# Substitutions in a nanobody designed against a Bacillus DUF4262 protein

## The starting design

The starting design is a nanobody (VHH) of 116 residues, modelled with all three CDR loops against a DUF4262 domain-containing protein from the Bacillus cereus group. Structures and binding effects alike are computed, so they are plausible estimates and not measurements. Numbering runs sequentially along each chain, without an antibody scheme.

Target sequence: MESFKQEQELRKKASLETFGWYTDVAEPIDVEQGILNMHTVGVEQTYKHKDFQIVVYMPPNLAHIFFSMLVERVKNGETIEVNKRYDDILENYDVYFVERTENGRNVLRMILPDKKGNFPEDEGYDPAFCNQLHEELLH

Starting binder: EVQLVESGGGQVETGGSLRLSCQASGSISLINLMAWFRQRPGKEREFVATIDLVTDEITYGSSVKGRFTISRDNAKSTVYLQMNSLKPEDTAVYYCYAKSLYSESWGQGTQVTVSS

Predicted complex (target, then binder):
């Protein structure tokens, strides 16, 4: 376990030095409700843009693919805006972003729709699909 | 989309073994869970085994626990079901199942027949 954690820290350091950011899988926000905590580290320092977060139940490598797409857009000069619908990130679906504070850090959380295209604020949203609008009580 | 193709079915005597394979193709990085189900003659489709690809948790149906083992090979996009100590009651069509973020996919099934 110690050598595994040391390898993880070295990989993160190398990724920051080479790419300016990495994907981090933190402790879930709510294990029982399937609310995860996957986020970028380094985007704000390297590119002066808020780091990204995904809380939807998905494999970490899928979250990394989304983060890579978002960071490429930021590297090309784009600012990802809150409450704007993006139809070119998730195939066949819109997504949007909200600002959230996680462990004292402001991030842009990507909000994904359910299978029918409903977002959490929509009446028809699938209750089995993650409660993505969860807010931490303290910043 | 994810397509699933099962193989490895066949006929075997009681006490024998078979290994089923399920080859996934398409958007396989989107898959959250893979599973095996079976449909015995005259019965409804029933759960056999799952592997949760988010947590790596594995679960078995009570009738197969200790005899069947689910595993995966991410390099080949393949999930396996090793079936040991087979009984006539294990005779069924075995189906591979995948759940992704936005879809569910089933294979066409592979027949397993256990003779006494």
């Amino acid at each position: 376990m110690e050598s595994f954690k040391q390898e993880q820290e070295l990989r993160k350091k190398a990724s920051l030095e080479t790419f300016g950011w990495y994907t981090d899988v933190a402790e879930p926000i709510d294990v029982e409700q399937g609310i995860l905590n996957m986020h970028t580290v380094g985007v704000e320092q390297t590119y002066k843009h808020k780091d990204f977060q995904i809380v939807v139940y998905m494999p970490p490598n899928l979250a990394h693919i989304f983060f890579s797409m978002l960071v490429e857009r930021v590297k090309n000069g784009e600012t990802i805006e809150v409450n704007k619908r993006y139809d070119d990130i998730l195939e066949n679906y819109d997504v949007y972003f909200v600002e959230r504070t996680e462990n004292g850090r402001n991030v842009l959380r990507m909000i994904l729709p359910d299978k029918k295209g409903n977002f959490p604020e929509d009446e028809g949203y699938d209750p089995a699909f993650c409660n993505q609008l969860h807010e931490e009580l303290l910043h | 989309e994810v397509q699933l193709v099962e193989s490895g079915g066949g006929q075997v005597e009681t006490g024998g073994s078979l290994r089923l394979s399920c080859q996934a193709s398409g958007s396989i990085s989107l898959i959250n869970l893979m599973a095996w189900f079976r449909q015995r003659p005259g019965k409804e489709r029933e759960f056999v085994a799952t592997i949760d690809l988010v947590t790596d948790e594995i679960t078995y149906g009570s009738s197969v626990k200790g005899r069947f083992t689910i595993s995966r090979d991410n390099a080949k996009s393949t999930v396996y079901l090793q079936m040991n100590s087979l009984k006539p009651e294990d005779t069924a069509v075995y189906y591979c199942y995948a759940k992704s973020l936005y879809s569910e996919s089933w294979g066409q099934g592979t027949q397993v027949t256990v003779s006494s």

In CDR1, binder L30 rests on L62 in a target helix, and binder N32 hydrogen-bonds to the backbone of Y57 in the preceding target loop. In CDR2, D52 lies against target Y57 and hydrogen-bonds to it, while V54 covers target Y57, M58 and P59. In CDR3, L101 meets target F129, and E104 forms a salt bridge with target K115. Binder Y102 nestles among target L90, Y93, P113, D114, K115 and F129, with a hydrogen bond to the P113 backbone.

Each trial modifies the working design, the best found up to that point, and is compared with it.

## Trial 1: V54N+Y102M

The takeaway for V54N+Y102M is that predicted binding deteriorates sharply. The model cannot place the variant reliably, so any explanation rests on the old contacts. Asparagine brings a polar amide to the largely nonpolar target Y57–P59 surface, and methionine lacks the ring and hydroxyl of binder Y102. Either could be responsible, and the starting design remains the working design.

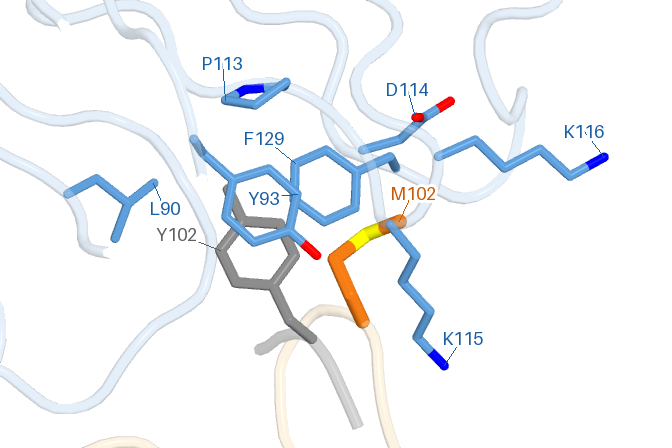
Y102M overlaid on the earlier pose near target L90, Y93, P113 and F129, with the old side chain gray, the new one orange and target residues blue. Only one of the repeated predictions is pictured each time, with dashes for its possible hydrogen bonds; the description keeps to bonds found in a majority of the models.

## Trial 2: L30R+S103F

L30R+S103F in the binder is predicted to weaken binding, and neither substitution is kept. The variant's placement is uncertain. Arginine puts a charge where binder L30 made a hydrophobic contact with target L62, while phenylalanine adds bulk at CDR3 position 103, which had no lasting contact.

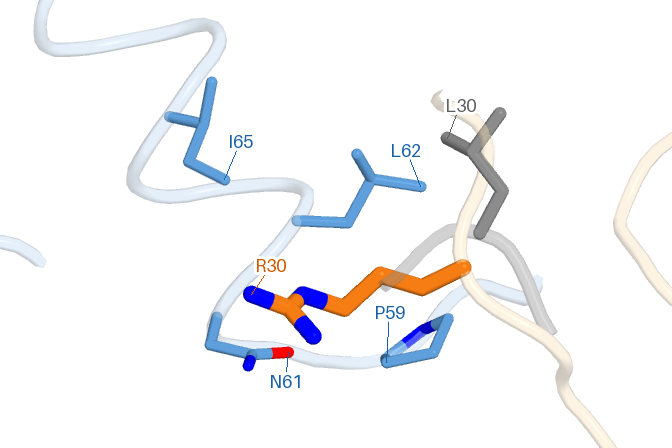
L30R beside target P59, N61, L62 and I65.

## Trial 3: T55V+L101I

The predicted verdict on T55V+L101I is that it is inconsequential. Binder I101 preserves the leucine's contact with target F129 and also reaches M58. In CDR2, V55 only grazes target I29, V31 and Y57, much as threonine grazed Y57. These substitutions conserve size, which may explain their tolerance, but the working design stays unchanged.

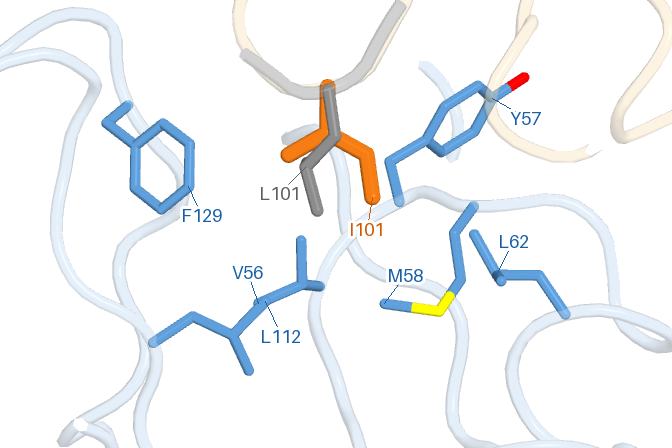
L101I among target V56, Y57, M58, L62, L112 and F129.

## Trial 4: D52E+Y102R

Following D52E+Y102R, the complex is predicted to be much less stable, and the pair is discarded. No dependable pose emerges. Glutamate retains the charge of binder D52, but its extra length may spoil the hydrogen bond to target Y57. Arginine replaces the aromatic ring of binder Y102 with a flexible cation next to the likewise positive target K115.

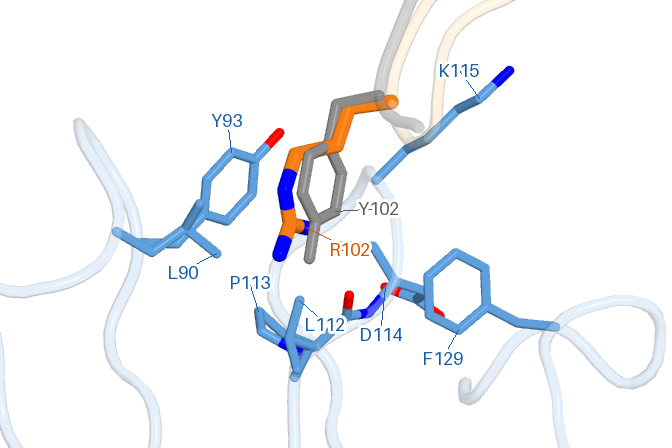
Y102R overlaid on the earlier pose near target L90, Y93, P113, K115 and F129.

## Trial 5: L30K+D52E

Within the binder, the L30K+D52E change decreases predicted affinity, and it is not retained. With the pose unresolved, the inference is that lysine suits target L62 poorly, that glutamate overshoots target Y57, or both. The loss is smaller than when D52E accompanies Y102R, hinting that binder position 102 is more sensitive than position 30.

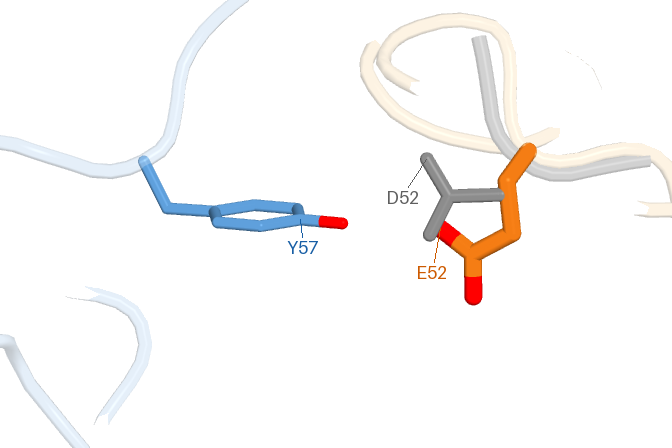
D52E overlaid on the earlier pose beside target Y57.

## Trial 6: I31F+S100G

For I31F+S100G, the takeaway is that predicted binding improves greatly, and the variant becomes the working design. The substituted residues themselves do little at the interface: F31, like isoleucine, only brushes target P59, and CDR3 position 100 still lacks a consistent contact.

The gains appear nearby in CDR1. Binder S29 now hydrogen-bonds to target N61, and binder L30 extends from target L62 onto N61 and I65. The larger ring, the more flexible glycine or both may help the loops settle against the target helix.

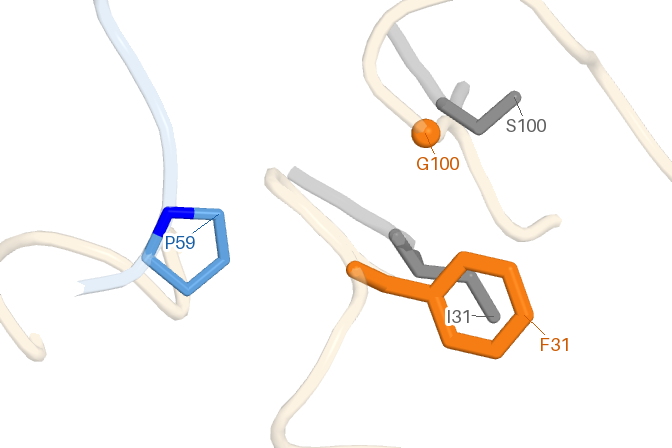
I31F and S100G, shown with target P59.

## Trial 7: L30R+N32R

L30R+N32R in the binder is expected to weaken binding severely, and the working design stands. The model finds no convincing arrangement. One arginine replaces the leucine lying along target N61, L62 and I65, and the other replaces the short amide bonded to the target Y57 backbone. Long, charged side chains probably fit this close-set surface badly.

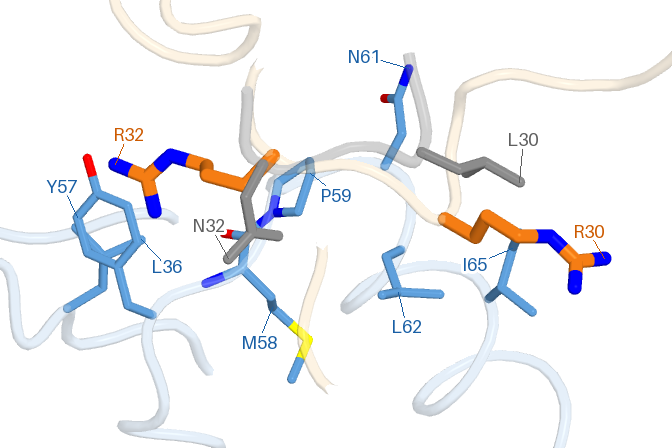
N32R and L30R overlaid on the earlier pose near target Y57, M58, P59, N61, L62 and I65.

## Trial 8: L30I+V54E

The computed verdict on L30I+V54E is strongly detrimental, so it is set aside. The pose is too uncertain to read. Glutamate would press a charge against target Y57, M58 and P59, where valine offered a nonpolar surface. Isoleucine at binder position 30 looks milder, though its branching near the backbone could also disturb the fit against the target helix.

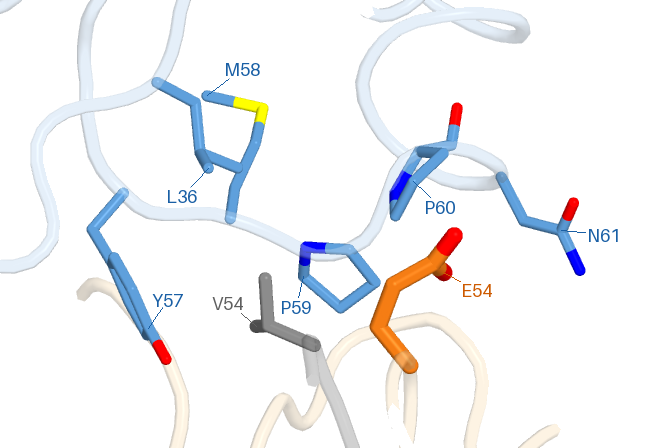
V54E overlaid on the earlier pose near target L36, Y57, M58, P59 and P60.

## Trial 9: L53E+G100L

Following L53E+G100L, the complex is predicted to be more stable, and both substitutions enter the working design. The contacts do not explain the gain. In CDR2, E53 just skims target P59, where leucine had no regular contact; binder L100 holds no contact, and binder L101 loses target F129. Glycine at position 100 is evidently not required for a favorable prediction.

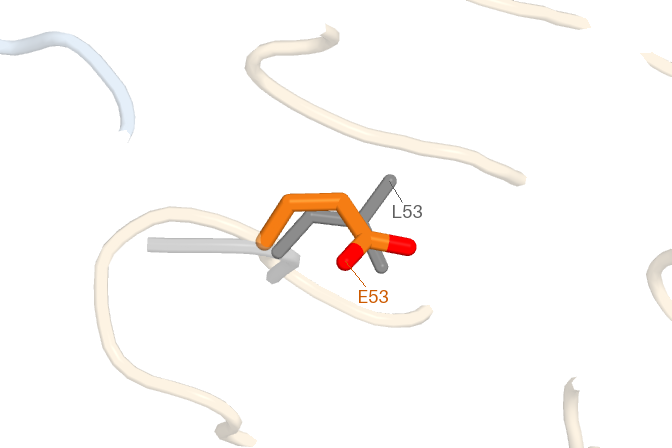
L53E, with no target residue close enough to be drawn.

## Trial 10: N32P+V54Y

Within the binder, N32P+V54Y greatly decreases predicted affinity and is not carried forward. The binder shifts on the target. Y54 leaves the valine's site to lie against target R11, T23, P60, N61 and H64, hydrogen-bonding to R11 and H64. Binder L33 gains target Y57, D52 gains target P60, and the T55 backbone bonds to target Q8.

These additions accompany the loss of established hydrogen bonds. Binder P32 cannot donate to the target Y57 backbone and only grazes P59, while binder S29 and D52 lose their bonds to target N61 and Y57. New contacts in a displaced pose apparently do not compensate.

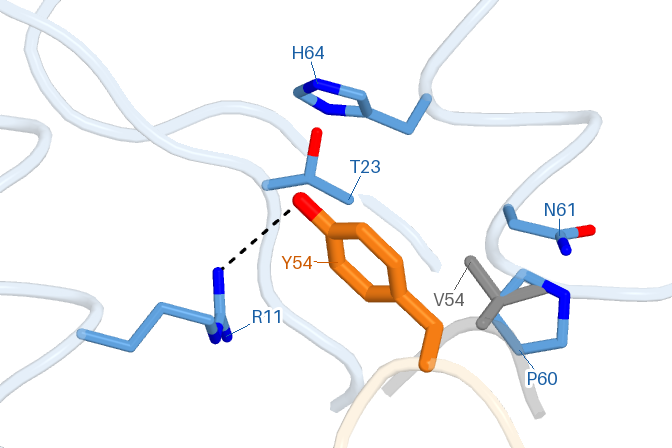
V54Y, with the old binder overlaid on the new pose, near target R11, T23, P60, N61 and H64.

## Trial 11: S29T+Y102S

The takeaway for S29T+Y102S is a steep decline in predicted binding, leaving the working design as it is. No trustworthy pose is obtained. Threonine keeps the hydroxyl with which binder S29 could bond to target N61. Serine, however, is far too short to fill the space of binder Y102, making it the likelier cause, although the pair does not prove this.

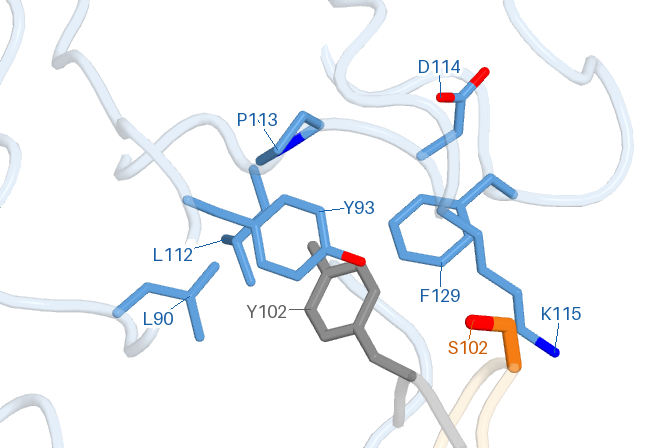
Y102S overlaid on the earlier pose near target L90, Y93, P113, D114, K115 and F129.

## Trial 12: F31W+N32V

F31W+N32V in the binder is predicted to weaken binding greatly, and it is dropped. W31 remains at the margin of target P59 despite its size. V32 leans on target Y57, but its side chain cannot reproduce the asparagine's hydrogen bond, and binder S29 also loses its bond to target N61. Nonpolar contact seems a poor replacement for these CDR1 hydrogen bonds.

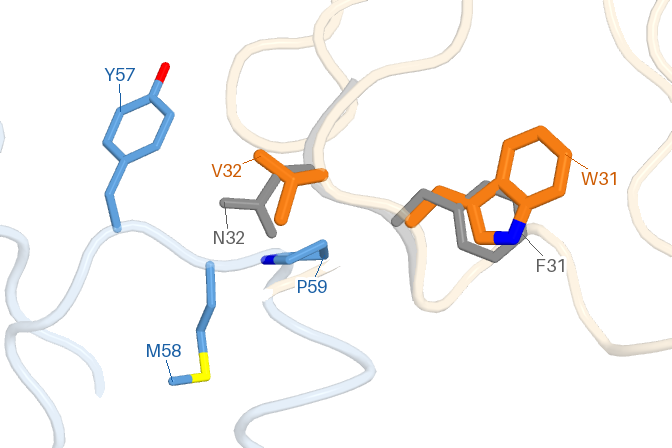
N32V and F31W beside target Y57, M58 and P59.

## Trial 13: V54Y+L101F

The modelled verdict on V54Y+L101F is highly detrimental, and neither substitution is adopted. The variant cannot be positioned with confidence. In the working design, binder L101 now rests on target L62, and V54 still covers target Y57–P59. Aromatic rings may crowd these sites, consistent with Y54 lying elsewhere in trial 10.

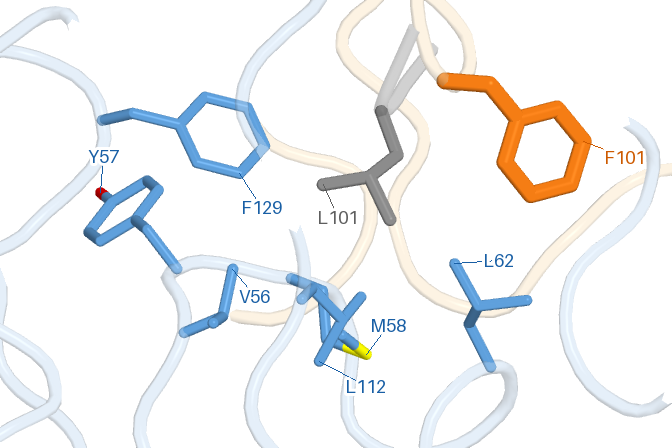
L101F overlaid on the earlier pose near target V56, Y57, M58, L62, L112 and F129.

## Trial 14: N32S+Y102K

Following N32S+Y102K, the complex is expected to be far less stable, so the working design is retained. The pose is again indeterminate. Serine may be too short to reach the target Y57 backbone as binder N32 does. Lysine lacks the flat face that binder Y102 presents to target L90, Y93 and F129, and it brings a positive charge toward target K115.

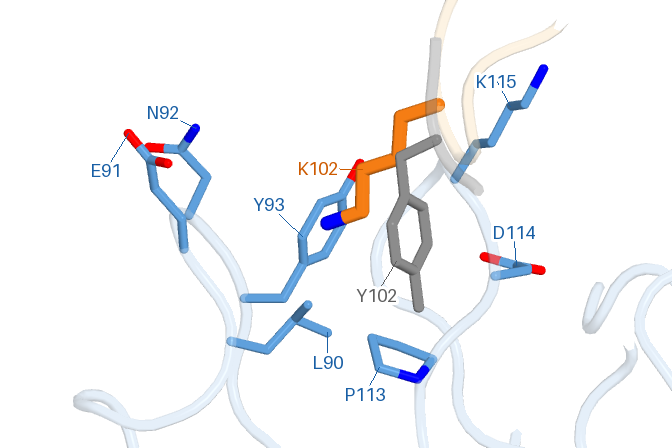
Y102K overlaid on the earlier pose near target L90, Y93, P113, D114 and K115.

## Trial 15: L30F+V54A

Within the binder, the L30F+V54A change lowers predicted affinity substantially and is rejected. F30 meets the same target residues as leucine, N61, L62 and I65, while A54 keeps target Y57 and M58 but loses P59. Binder S29 loses its bond to target N61, and binder L101 parts from target L62. Both substitutions are nonpolar, which suggests that shape matters as well as hydrophobicity.

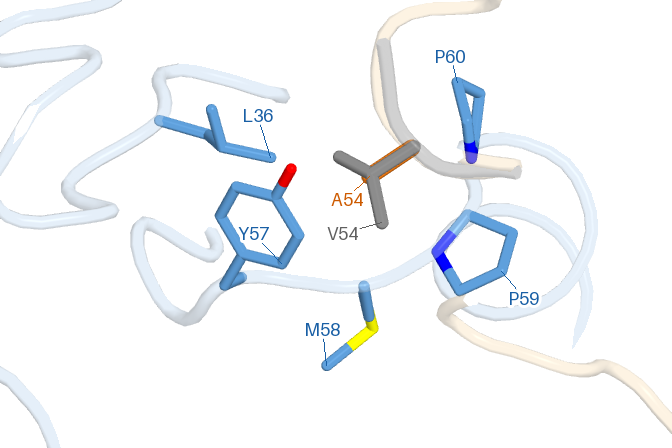
V54A near target L36, Y57, M58, P59 and P60.

## Trial 16: K99G+E104K

For K99G+E104K, the takeaway is that predicted binding deteriorates markedly, and the pair is not kept. No reliable pose results, and the old contacts offer little explanation: neither CDR3 residue holds the target consistently in the working design, where the initial E104 salt bridge is no longer steady. Glycine might loosen the loop, or K104 might repel target K115.

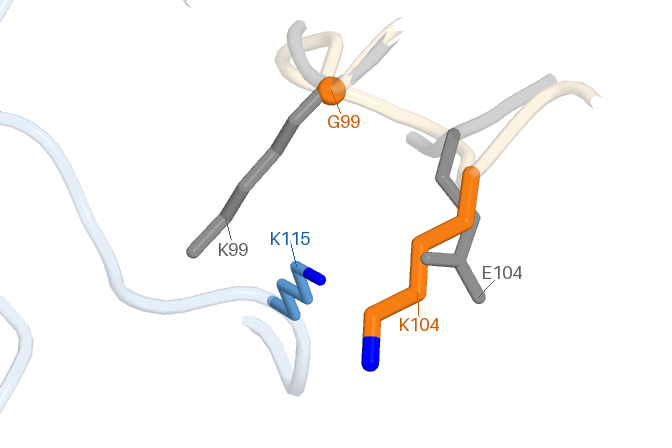
E104K and K99G overlaid on the earlier pose near target K115.

## Trial 17: L30P+Y102R

L30P+Y102R in the binder is predicted to weaken binding drastically, and the working design is unchanged. The model settles on no credible pose. Proline constrains the CDR1 backbone and lacks leucine's reach along target N61, L62 and I65, while arginine again removes the aromatic ring at binder position 102. Both contact regions may suffer together.

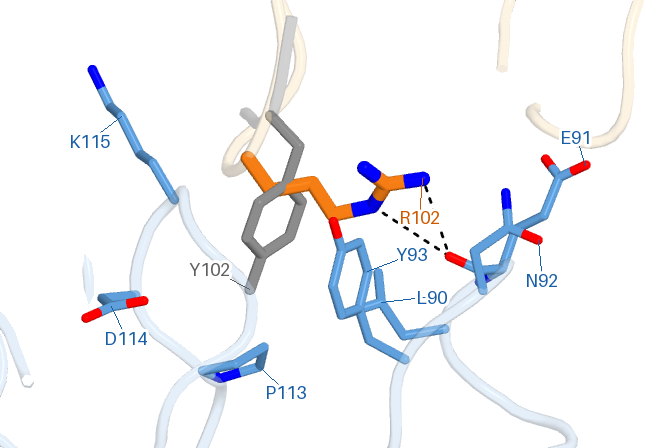
Y102R near target L90, Y93, P113, D114 and K115.

## Trial 18: L33S+E57S

The predicted verdict on L33S+E57S is beneficial, and the variant becomes the working design. Neither binder position, 33 in CDR1 or 57 in CDR2, has a persistent target contact before or after, so the contacts leave the gain unexplained. Smaller side chains might ease the arrangement of the loops, but that is conjecture.

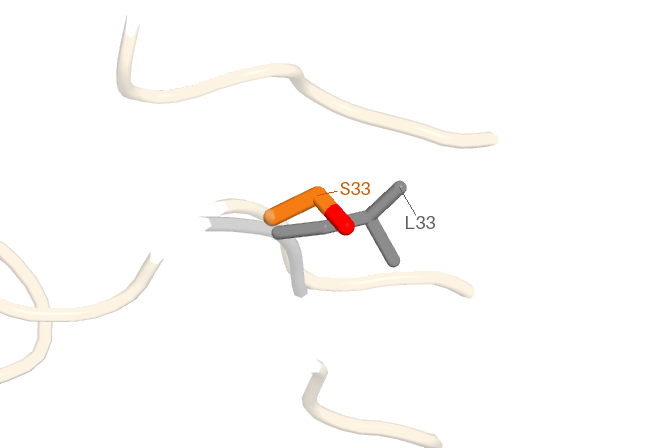
L33S, with no target residue near enough to be shown.

## The final design

The best design overall is that of trial 18, with a confidently modelled interface and far better predicted binding than the start. It carries I31F+L33S+L53E+E57S+S100L, position 100 having passed through glycine.

Final binder: EVQLVESGGGQVETGGSLRLSCQASGSISLFNSMAWFRQRPGKEREFVATIDEVTDSITYGSSVKGRFTISRDNAKSTVYLQMNSLKPEDTAVYYCYAKLLYSESWGQGTQVTVSS

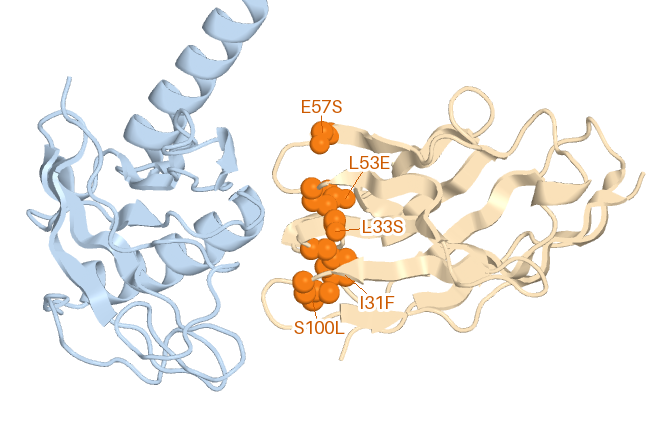
The whole final complex, with the target pale blue, the binder pale orange and side chains that differ from the start as orange spheres.

## What the target wants from a binder

The predictions favor a tyrosine at binder position 102, set among target L90, Y93, P113, D114, K115 and F129 and bonded to the P113 backbone. Along the target Y57–P59 loop, they favor compact partners: N32 and D52 for hydrogen bonds, and V54 for nonpolar contact, with T55 also resting on target Y57. At the target helix, they favor S29 bonded to N61, L30 across N61, L62 and I65, and an aliphatic residue at 101, here leucine against L62. Because every substitution is tested in a pair, these individual preferences are inferences.

The predictions disfavor replacing binder Y102 or N32, lengthening D52, introducing charge or altering side-chain shape at 30 and 54, and combining K99G with E104K. Every predicted gain comes from positions with little or no direct contact, namely 31, 33, 53, 57 and 100. The favored approach is therefore to preserve the side chains that carry the interface and vary the loop residues around them.